Swapping side chains on a minibinder for a Ruminococcus DUF2577 protein

The starting design is a helical minibinder of 69 residues, set against a DUF2577 family protein from Ruminococcus, or possibly one domain of it.

Target sequence: MSDASSIKALFQSLIPSQLSIITARVTSASPLKCVSCNNEKLQISSGSLIVPNHLKKHTETVNFFIDNKNYKDVKMTIDSSLKVNDIVLLLYLEQKSKFLVIGKGG

Starting binder: SKAVNLMITLLIFVLYYGGDASEEIKEVREEIENGNPTFKTADKIAEKVFKRFPKAEDFYKEVKKYFLD

Modelled complex:
């Protein structure tokens, strides 16, 4: 279950009143901008978005099994950067007045 | 509480990556209902998550600072 809408629904009953989780659609990748799926007046610019490393181009070490051979500790470049029309899950960090991007669907 | 929010953020990350967090979700619900969880509580639950989903460790360490203020 990596769909942002499904994850939001799962945690709505567990979320303290001070924690706000919203879904948004990416409207620009560079500079990063998005708009709330449930409030199109809520437009969020790059200065208000925190993008963690797993949603940027980065390197991961992976293991895989192909043709009865094990490949261990293979370094792969992963580009999971946000793209226009991605649906993202945002967590509002009240004290920072910023949104943390937790993940994307698709 | 900030510690609760950090724990929930971690669990949402695990679900985003397709991991299994069902036991940790129950544990967090119990901590909310039965007490005043602290950042030590969050770290203890996070350690259990890292054993089952090691990928979550870098994310947790990166974002924890945003909850400490």
């Amino acid at each position: 279950m990596s769909d942002a809408s499904s994850i939001k629904a799962l945690f709505q009953s567990l979320i303290p009143s001070q924690l706000s989780i919203i879904t948004a659609r990416v409207t620009s990748a560079s500079p990063l901008k998005c708009v709330s799926c449930n409030n199109e007046k809520l437009q969020i610019s790059s200065g208000s978005l925190i993008v963690p490393n797993h949603l940027k181009k980065h390197t991961e070490t992976v293991n895989f099994f192909i043709d009865n051979k094990n490949y261990k500790d293979v370094k792969m470049t992963i580009d999971s950067s946000l793209k226009v029309n991605d649906i993202v899950l945002l967590l509002y960090l009240e004290q920072k007045s910023k949104f943390l991007v937790i993940g994307k669907g698709g | 509480s900030k510690a609760v929010n950090l724990m929930i953020t971690l669990l949402i990350f695990v679900l985003y990556y397709g991991g299994d967090a069902s036991e940790e979700i129950k544990e967090v619900r119990e901590e909310i209902e039965n007490g005043n969880p602290t950042f030590k509580t969050a770290d203890k639950i996070a350690e259990k998550v890292f054993k089952r989903f090691p990928k979550a460790e870098d994310f947790y360490k990166e974002v924890k600072k945003y909850f400490l203020d």

The binder's first helix lays I8, L11, I12 and L15 against target F11, with Y16 beside target G103 and K104, and F13 and Y17 beside target H54. Its fourth helix sets F59 and E62 on the target loop around P52, and V63, Y66 and F67 on a hydrophobic patch formed by target I50, L91, L93 and L100.

All structures and binding outcomes here are computed, and none has been measured. Each trial modifies the incumbent, the best design so far, and its swaps are kept only if it improves on that design.

What is the expected binding outcome of I12E+Y17W? Binding is probably much diminished. Binder I12 sits among target I7, F11, I21 and I102, and binder Y17 leans on target H54. The variant cannot be placed reliably. Burying a charge in that oily cluster is a plausible cause, though the bulky tryptophan may contribute.

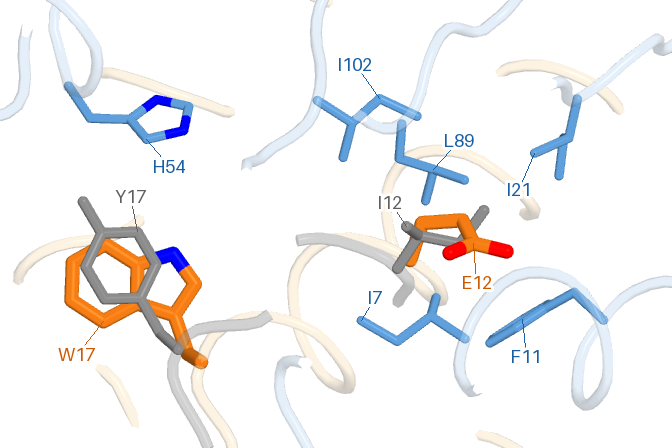
I12E+Y17W overlaid on the starting pose near target I7, F11, I21, H54 and I102, with old side chains gray, new ones orange and target residues blue. Only one of the repeated predictions is pictured each time, with dashes for its possible hydrogen bonds; the description keeps to bonds found in a majority of the models.

Should E62L be considered a gain-of-binding variant? No, it is predicted to lose binding. Binder E62 rests against target P52 and N53 and hydrogen bonds to the N53 backbone. With leucine, the modelled arrangement becomes uncertain. Its side chain cannot hydrogen bond, which suggests that this loop prefers a polar partner.

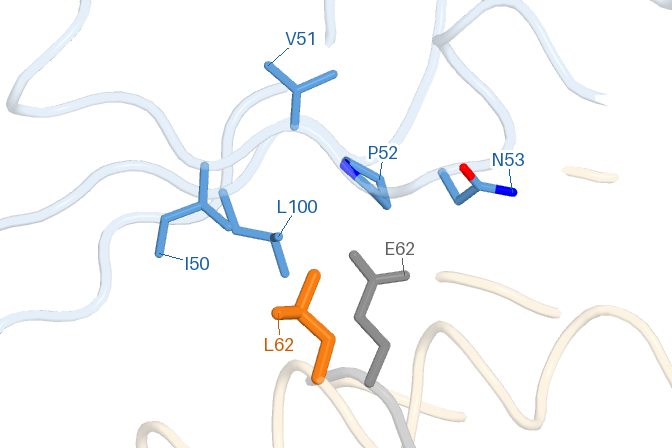
E62L beside target I50, P52 and N53.

What verdict would you give F13Q+V63Y for binding the target? Neutral; predicted binding is about flat. Binder residue 13 trades contact with target H54 for a hydrogen bond to the target I102 backbone. Binder Y63 keeps valine's contact with target L100, reaches P52, H54 and I102, and hydrogen bonds to H54 and the V101 backbone. Losses elsewhere, including binder I12 against target I102, may offset these gains.

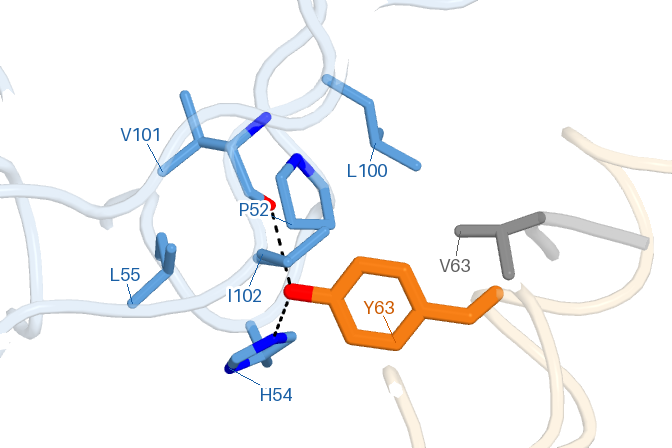
V63Y among target P52, H54, L100, V101 and I102.

How is Y16H+E62N expected to affect binding? It probably improves binding, and both swaps enter the incumbent. Where binder Y16 lay along target G103 and K104, histidine nestles against L89, I102, G103 and G105 and hydrogen bonds to the K104 backbone. Binder N62 preserves glutamate's loop contacts and hydrogen bond without the charge. The compact, polar ring seems to suit the strand's end, but either swap could supply the gain.

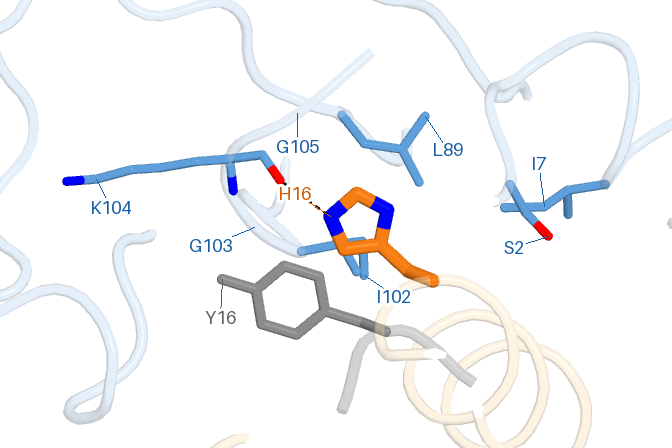
Y16H beside target L89, I102, G103, K104 and G105.

Does K2L+I32T count as a gain-of-binding variant? No, the prediction is a large loss. Binder K2 touches target Q95, while I32, in the second helix, only grazes target L14. No dependable complex emerges, and such modest contacts do not explain why. Threonine might weaken the binder's own helix.

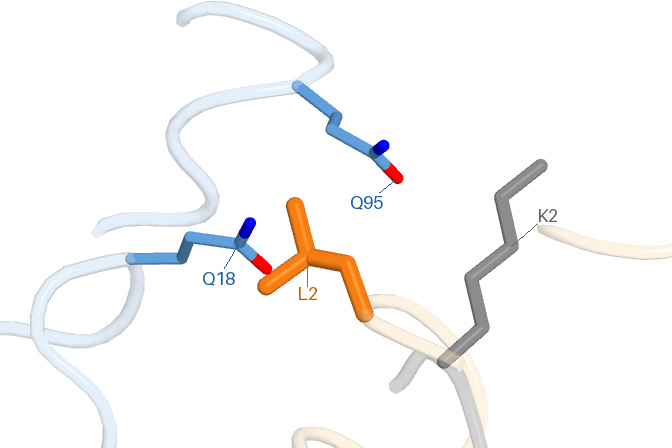
K2L overlaid on the incumbent's pose near target Q18 and Q95.

What is the verdict on P37A? Neutral; computed binding hardly moves. This binder loop position makes no lasting contact with the target as either proline or alanine, so a flat result is unsurprising.

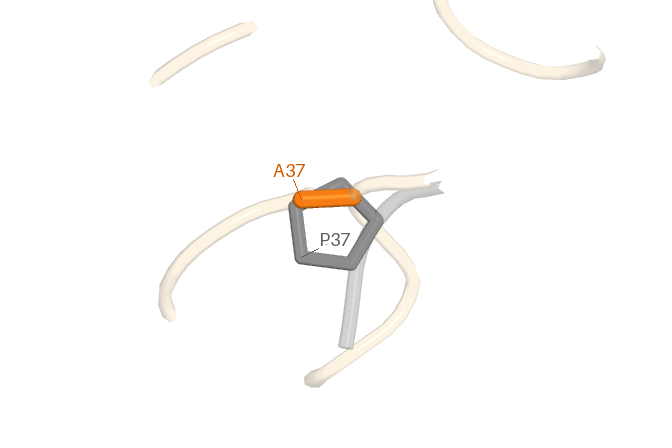
P37A, with no target residue close enough to draw.

What binding outcome is expected from I8L+Y66L? Probably a steep decline. Binder I8 fits against target F11, L14, I15, P16 and L19, and leucine lets go of L14 and P16. Binder L66 keeps tyrosine's contact with target I50 and adds L93 and K96. Elsewhere, binder R29 slips from target L14. Isoleucine's branching may fit this surface better, although the two swaps cannot be separated.

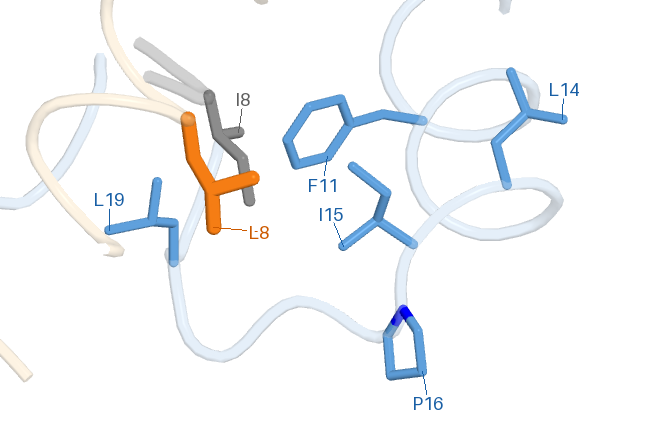
I8L against target F11, L14, I15, P16 and L19.

Should F13A+F59Y be considered a gain-of-binding variant? No, predicted binding falls sharply. Both binder phenylalanines touch target H54 and I102, and F59 also covers P52. The variant finds no convincing placement. Alanine removes one ring and tyrosine adds a hydroxyl to the other, so either could upset this shared patch.

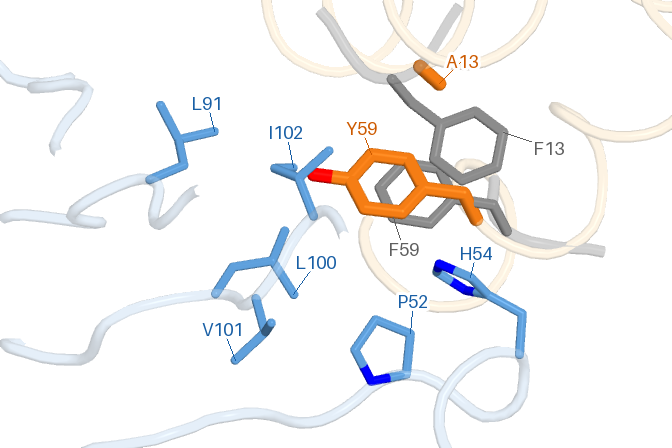
F13A+F59Y overlaid on the incumbent's pose near target P52, H54 and I102.

What verdict would you give L68F? Neutral; binding is predicted to stay about level. Binder L68, just past the fourth helix, brushes target K96. F68 hydrogen bonds to K96 through its own backbone, which needs no particular side chain, so the ring appears to add little.

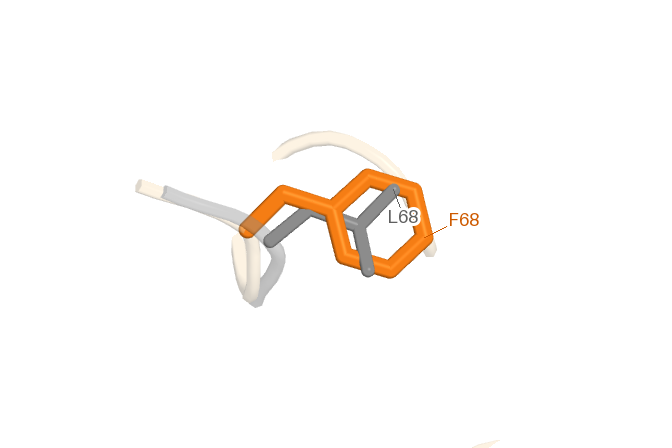
L68F, with no target residue near enough to be shown.

What is the expected binding outcome of R29W? Binding is probably greatly reduced. Binder R29 lies against target L14 from the second helix, and tryptophan reaches both L10 and L14. However, binder I12, L15 and N62 lose their respective contacts with target I7, L10 and N53. The rigid ring may wedge the binder out of its seat.

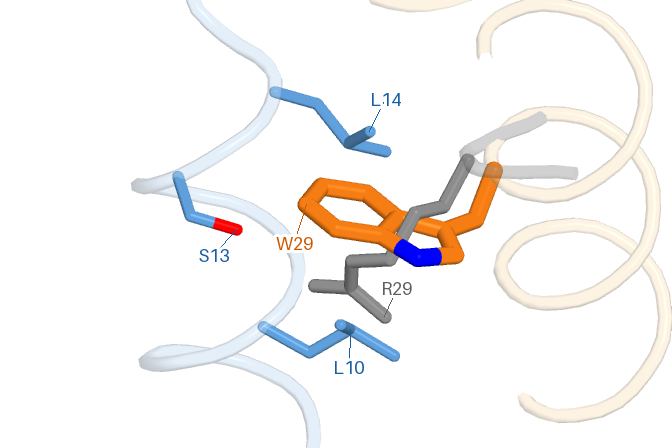
R29W beside target L10, S13 and L14.

Is I12F+N62R a gain-of-binding variant? No, a large loss is predicted. Binder I12 is enclosed by target I7, F11, I21 and L91, and binder N62 holds the target N53 backbone. The variant's position is unresolved. Phenylalanine may overfill the pocket, or arginine may suit the loop poorly despite being polar.

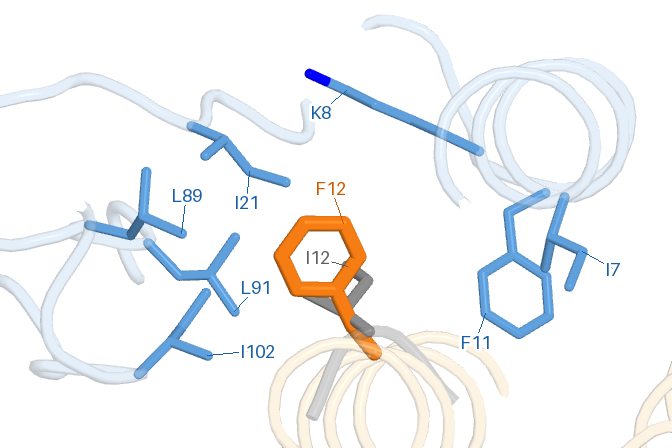
I12F among target I7, F11, I21, L91 and I102.

What is your verdict on Y66W+F67L for binding? Unfavourable; predicted binding goes down. Binder residue 66 extends from target I50 to L93, K96 and K98, with a backbone hydrogen bond to K96. Binder residue 67 gives up target L93 and merely skims K96, and binder F59 loses target I102. The wider reach of tryptophan apparently fails to make up for the lost packing.

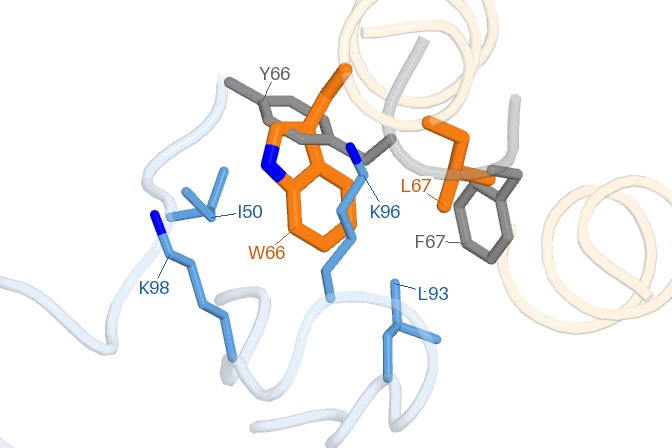
Y66W+F67L near target I50, L93, K96 and K98.

What should H16F+Y17N be expected to do to binding? Probably diminish it. Binder F16 touches more of the target, including A4 and I7, but lacks histidine's hydrogen bond to the K104 backbone. Binder Y17 hydrogen bonds to target H54 and the I102 backbone, whereas asparagine scarcely reaches I102. Lost polar contacts at either position could explain the decline.

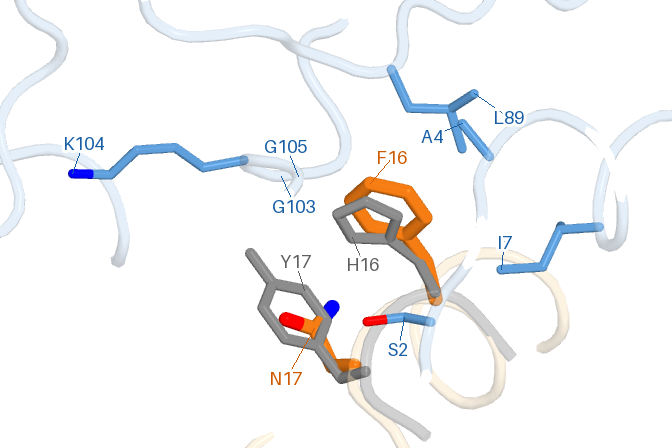
H16F+Y17N near target A4, I7, L89, G103 and K104.

Should L15K be considered a gain-of-binding variant? Yes, it is predicted to gain binding, and it joins the incumbent. Binder L15 touches target I7, L10 and F11, and lysine retains L10 and F11. Binder I25 now meets target L10, and binder Y17 meets target M1. No salt bridge appears, so the benefit may come from removing leucine and letting the helices settle differently.

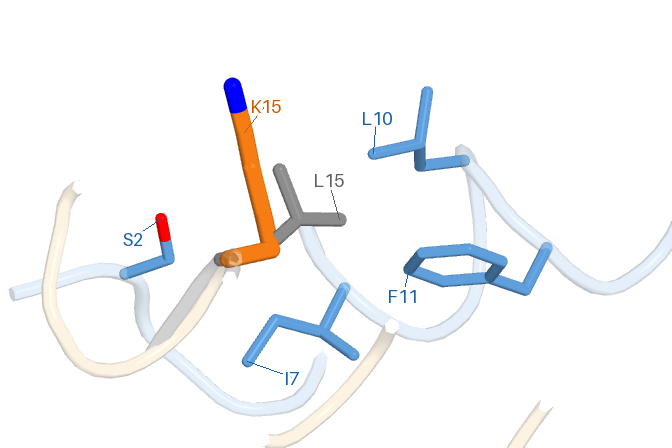
L15K beside target I7, L10 and F11.

What verdict would you give K15S? Neutral; modelled binding is essentially flat, and lysine stays. Binder S15 gives up target L10 and F11 and forms a backbone hydrogen bond to target S2. That serine does about as well suggests the earlier gain needs neither lysine's charge nor its length.

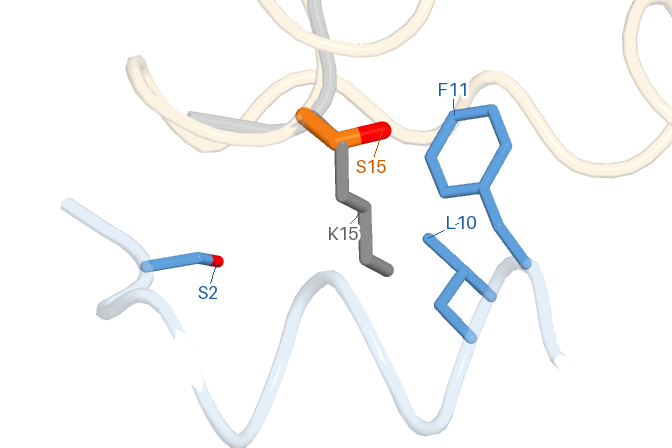
K15S near target S2, L10 and F11.

What is the expected binding outcome of F59Y+L68A? Binding is probably far weaker. Binder Y59 keeps target P52 and H54 but loses L100, while binder residue 68 remains marginal to target K96. Binder T9, F13 and H16 lose target L91, I102 and L89, respectively. Both trials containing F59Y fare badly, casting suspicion on its hydroxyl, though neither tests it alone.

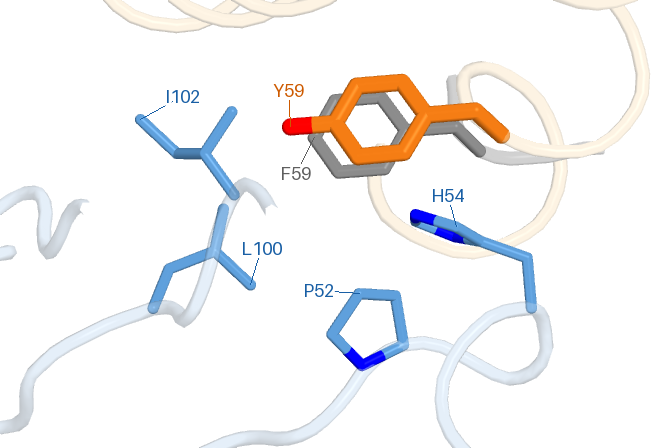
F59Y beside target P52, H54, L100 and I102.

Does K2R+Y17H qualify as a gain-of-binding variant? Yes, predicted binding rises, and both swaps pass into the incumbent. Binder residue 2 leaves target Q95 and finds no stable partner. Binder H17 rests on target I102, giving up tyrosine's hydrogen bonds and its contacts with target M1 and H54. The contacts do not explain the gain, but they suggest that those hydrogen bonds are dispensable.

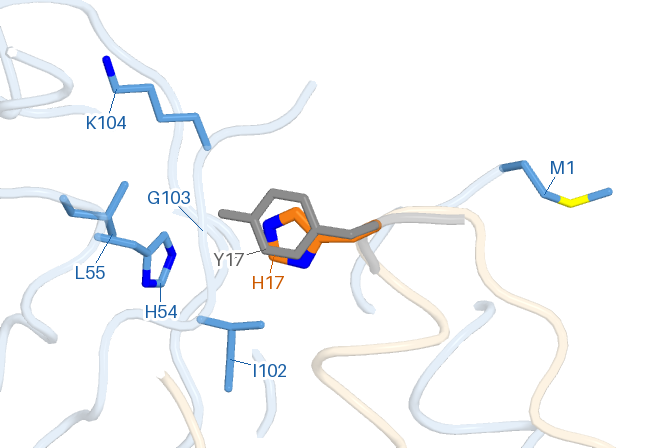
Y17H near target M1, H54 and I102.

What verdict would you give F59M+Y66D for binding the target? Strongly unfavourable; predicted binding drops far. Binder F59 covers target P52, H54 and L100, and binder Y66 covers target I50. Without these rings, no trustworthy arrangement emerges. Methionine lacks a flat face and aspartate brings charge to a hydrophobic patch, and either may be responsible.

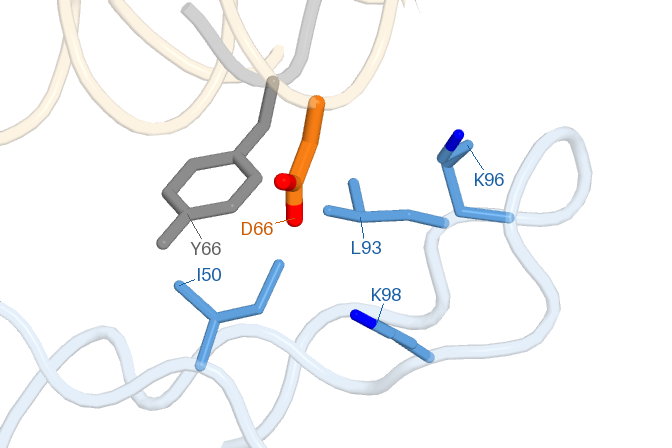
Y66D near target I50, L93, K96 and K98.

The best design overall carries K2R+L15K+Y16H+Y17H+E62N. It is predicted to bind far better than the start, with a confidently modelled interface.

Final binder: SRAVNLMITLLIFVKHHGGDASEEIKEVREEIENGNPTFKTADKIAEKVFKRFPKAEDFYKNVKKYFLD

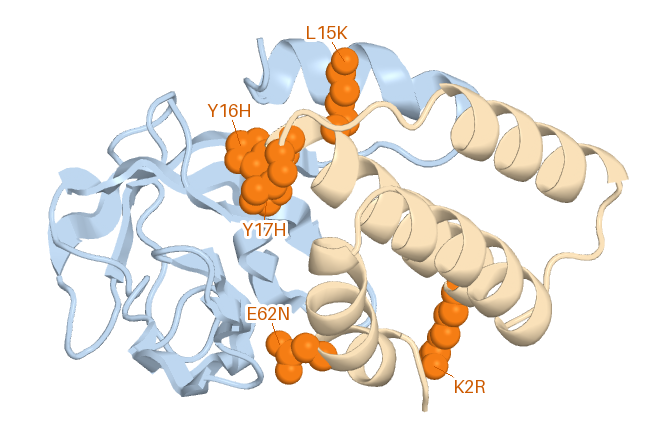
The whole final complex, with the target pale blue, the binder pale orange and side chains that differ from the start as orange spheres.

The predictions favour a hydrophobic centre with polar edges. Binder I8 and I12 carry the contact around target F11, supported by binder L11 and I25, and isoleucine appears to be the preferred shape at both positions. Binder F13 and F59 cover the patch around target H54, while binder V63, Y66 and F67 meet target L100, I50 and L93. Every variant that alters the rings at binder 59, 66 or 67 fares worse, though always with another swap present.

At the edges, the predictions favour histidine at binder 16, bonded to the target K104 backbone, histidine at 17 against target I102, and asparagine at 62, bonded to the target N53 backbone, all of which arrive in paired swaps. Single swaps favour lysine or serine over leucine at binder 15, argue against leucine at 62 and tryptophan at 29, and show little preference among the residues tried at 37 and 68. With less certainty, the predictions discourage charge or extra bulk at binder 12, a hydroxyl at 59 and an acid at 66. On this target, a side chain that touches more residues often brings no predicted benefit, so fit appears to matter more than reach.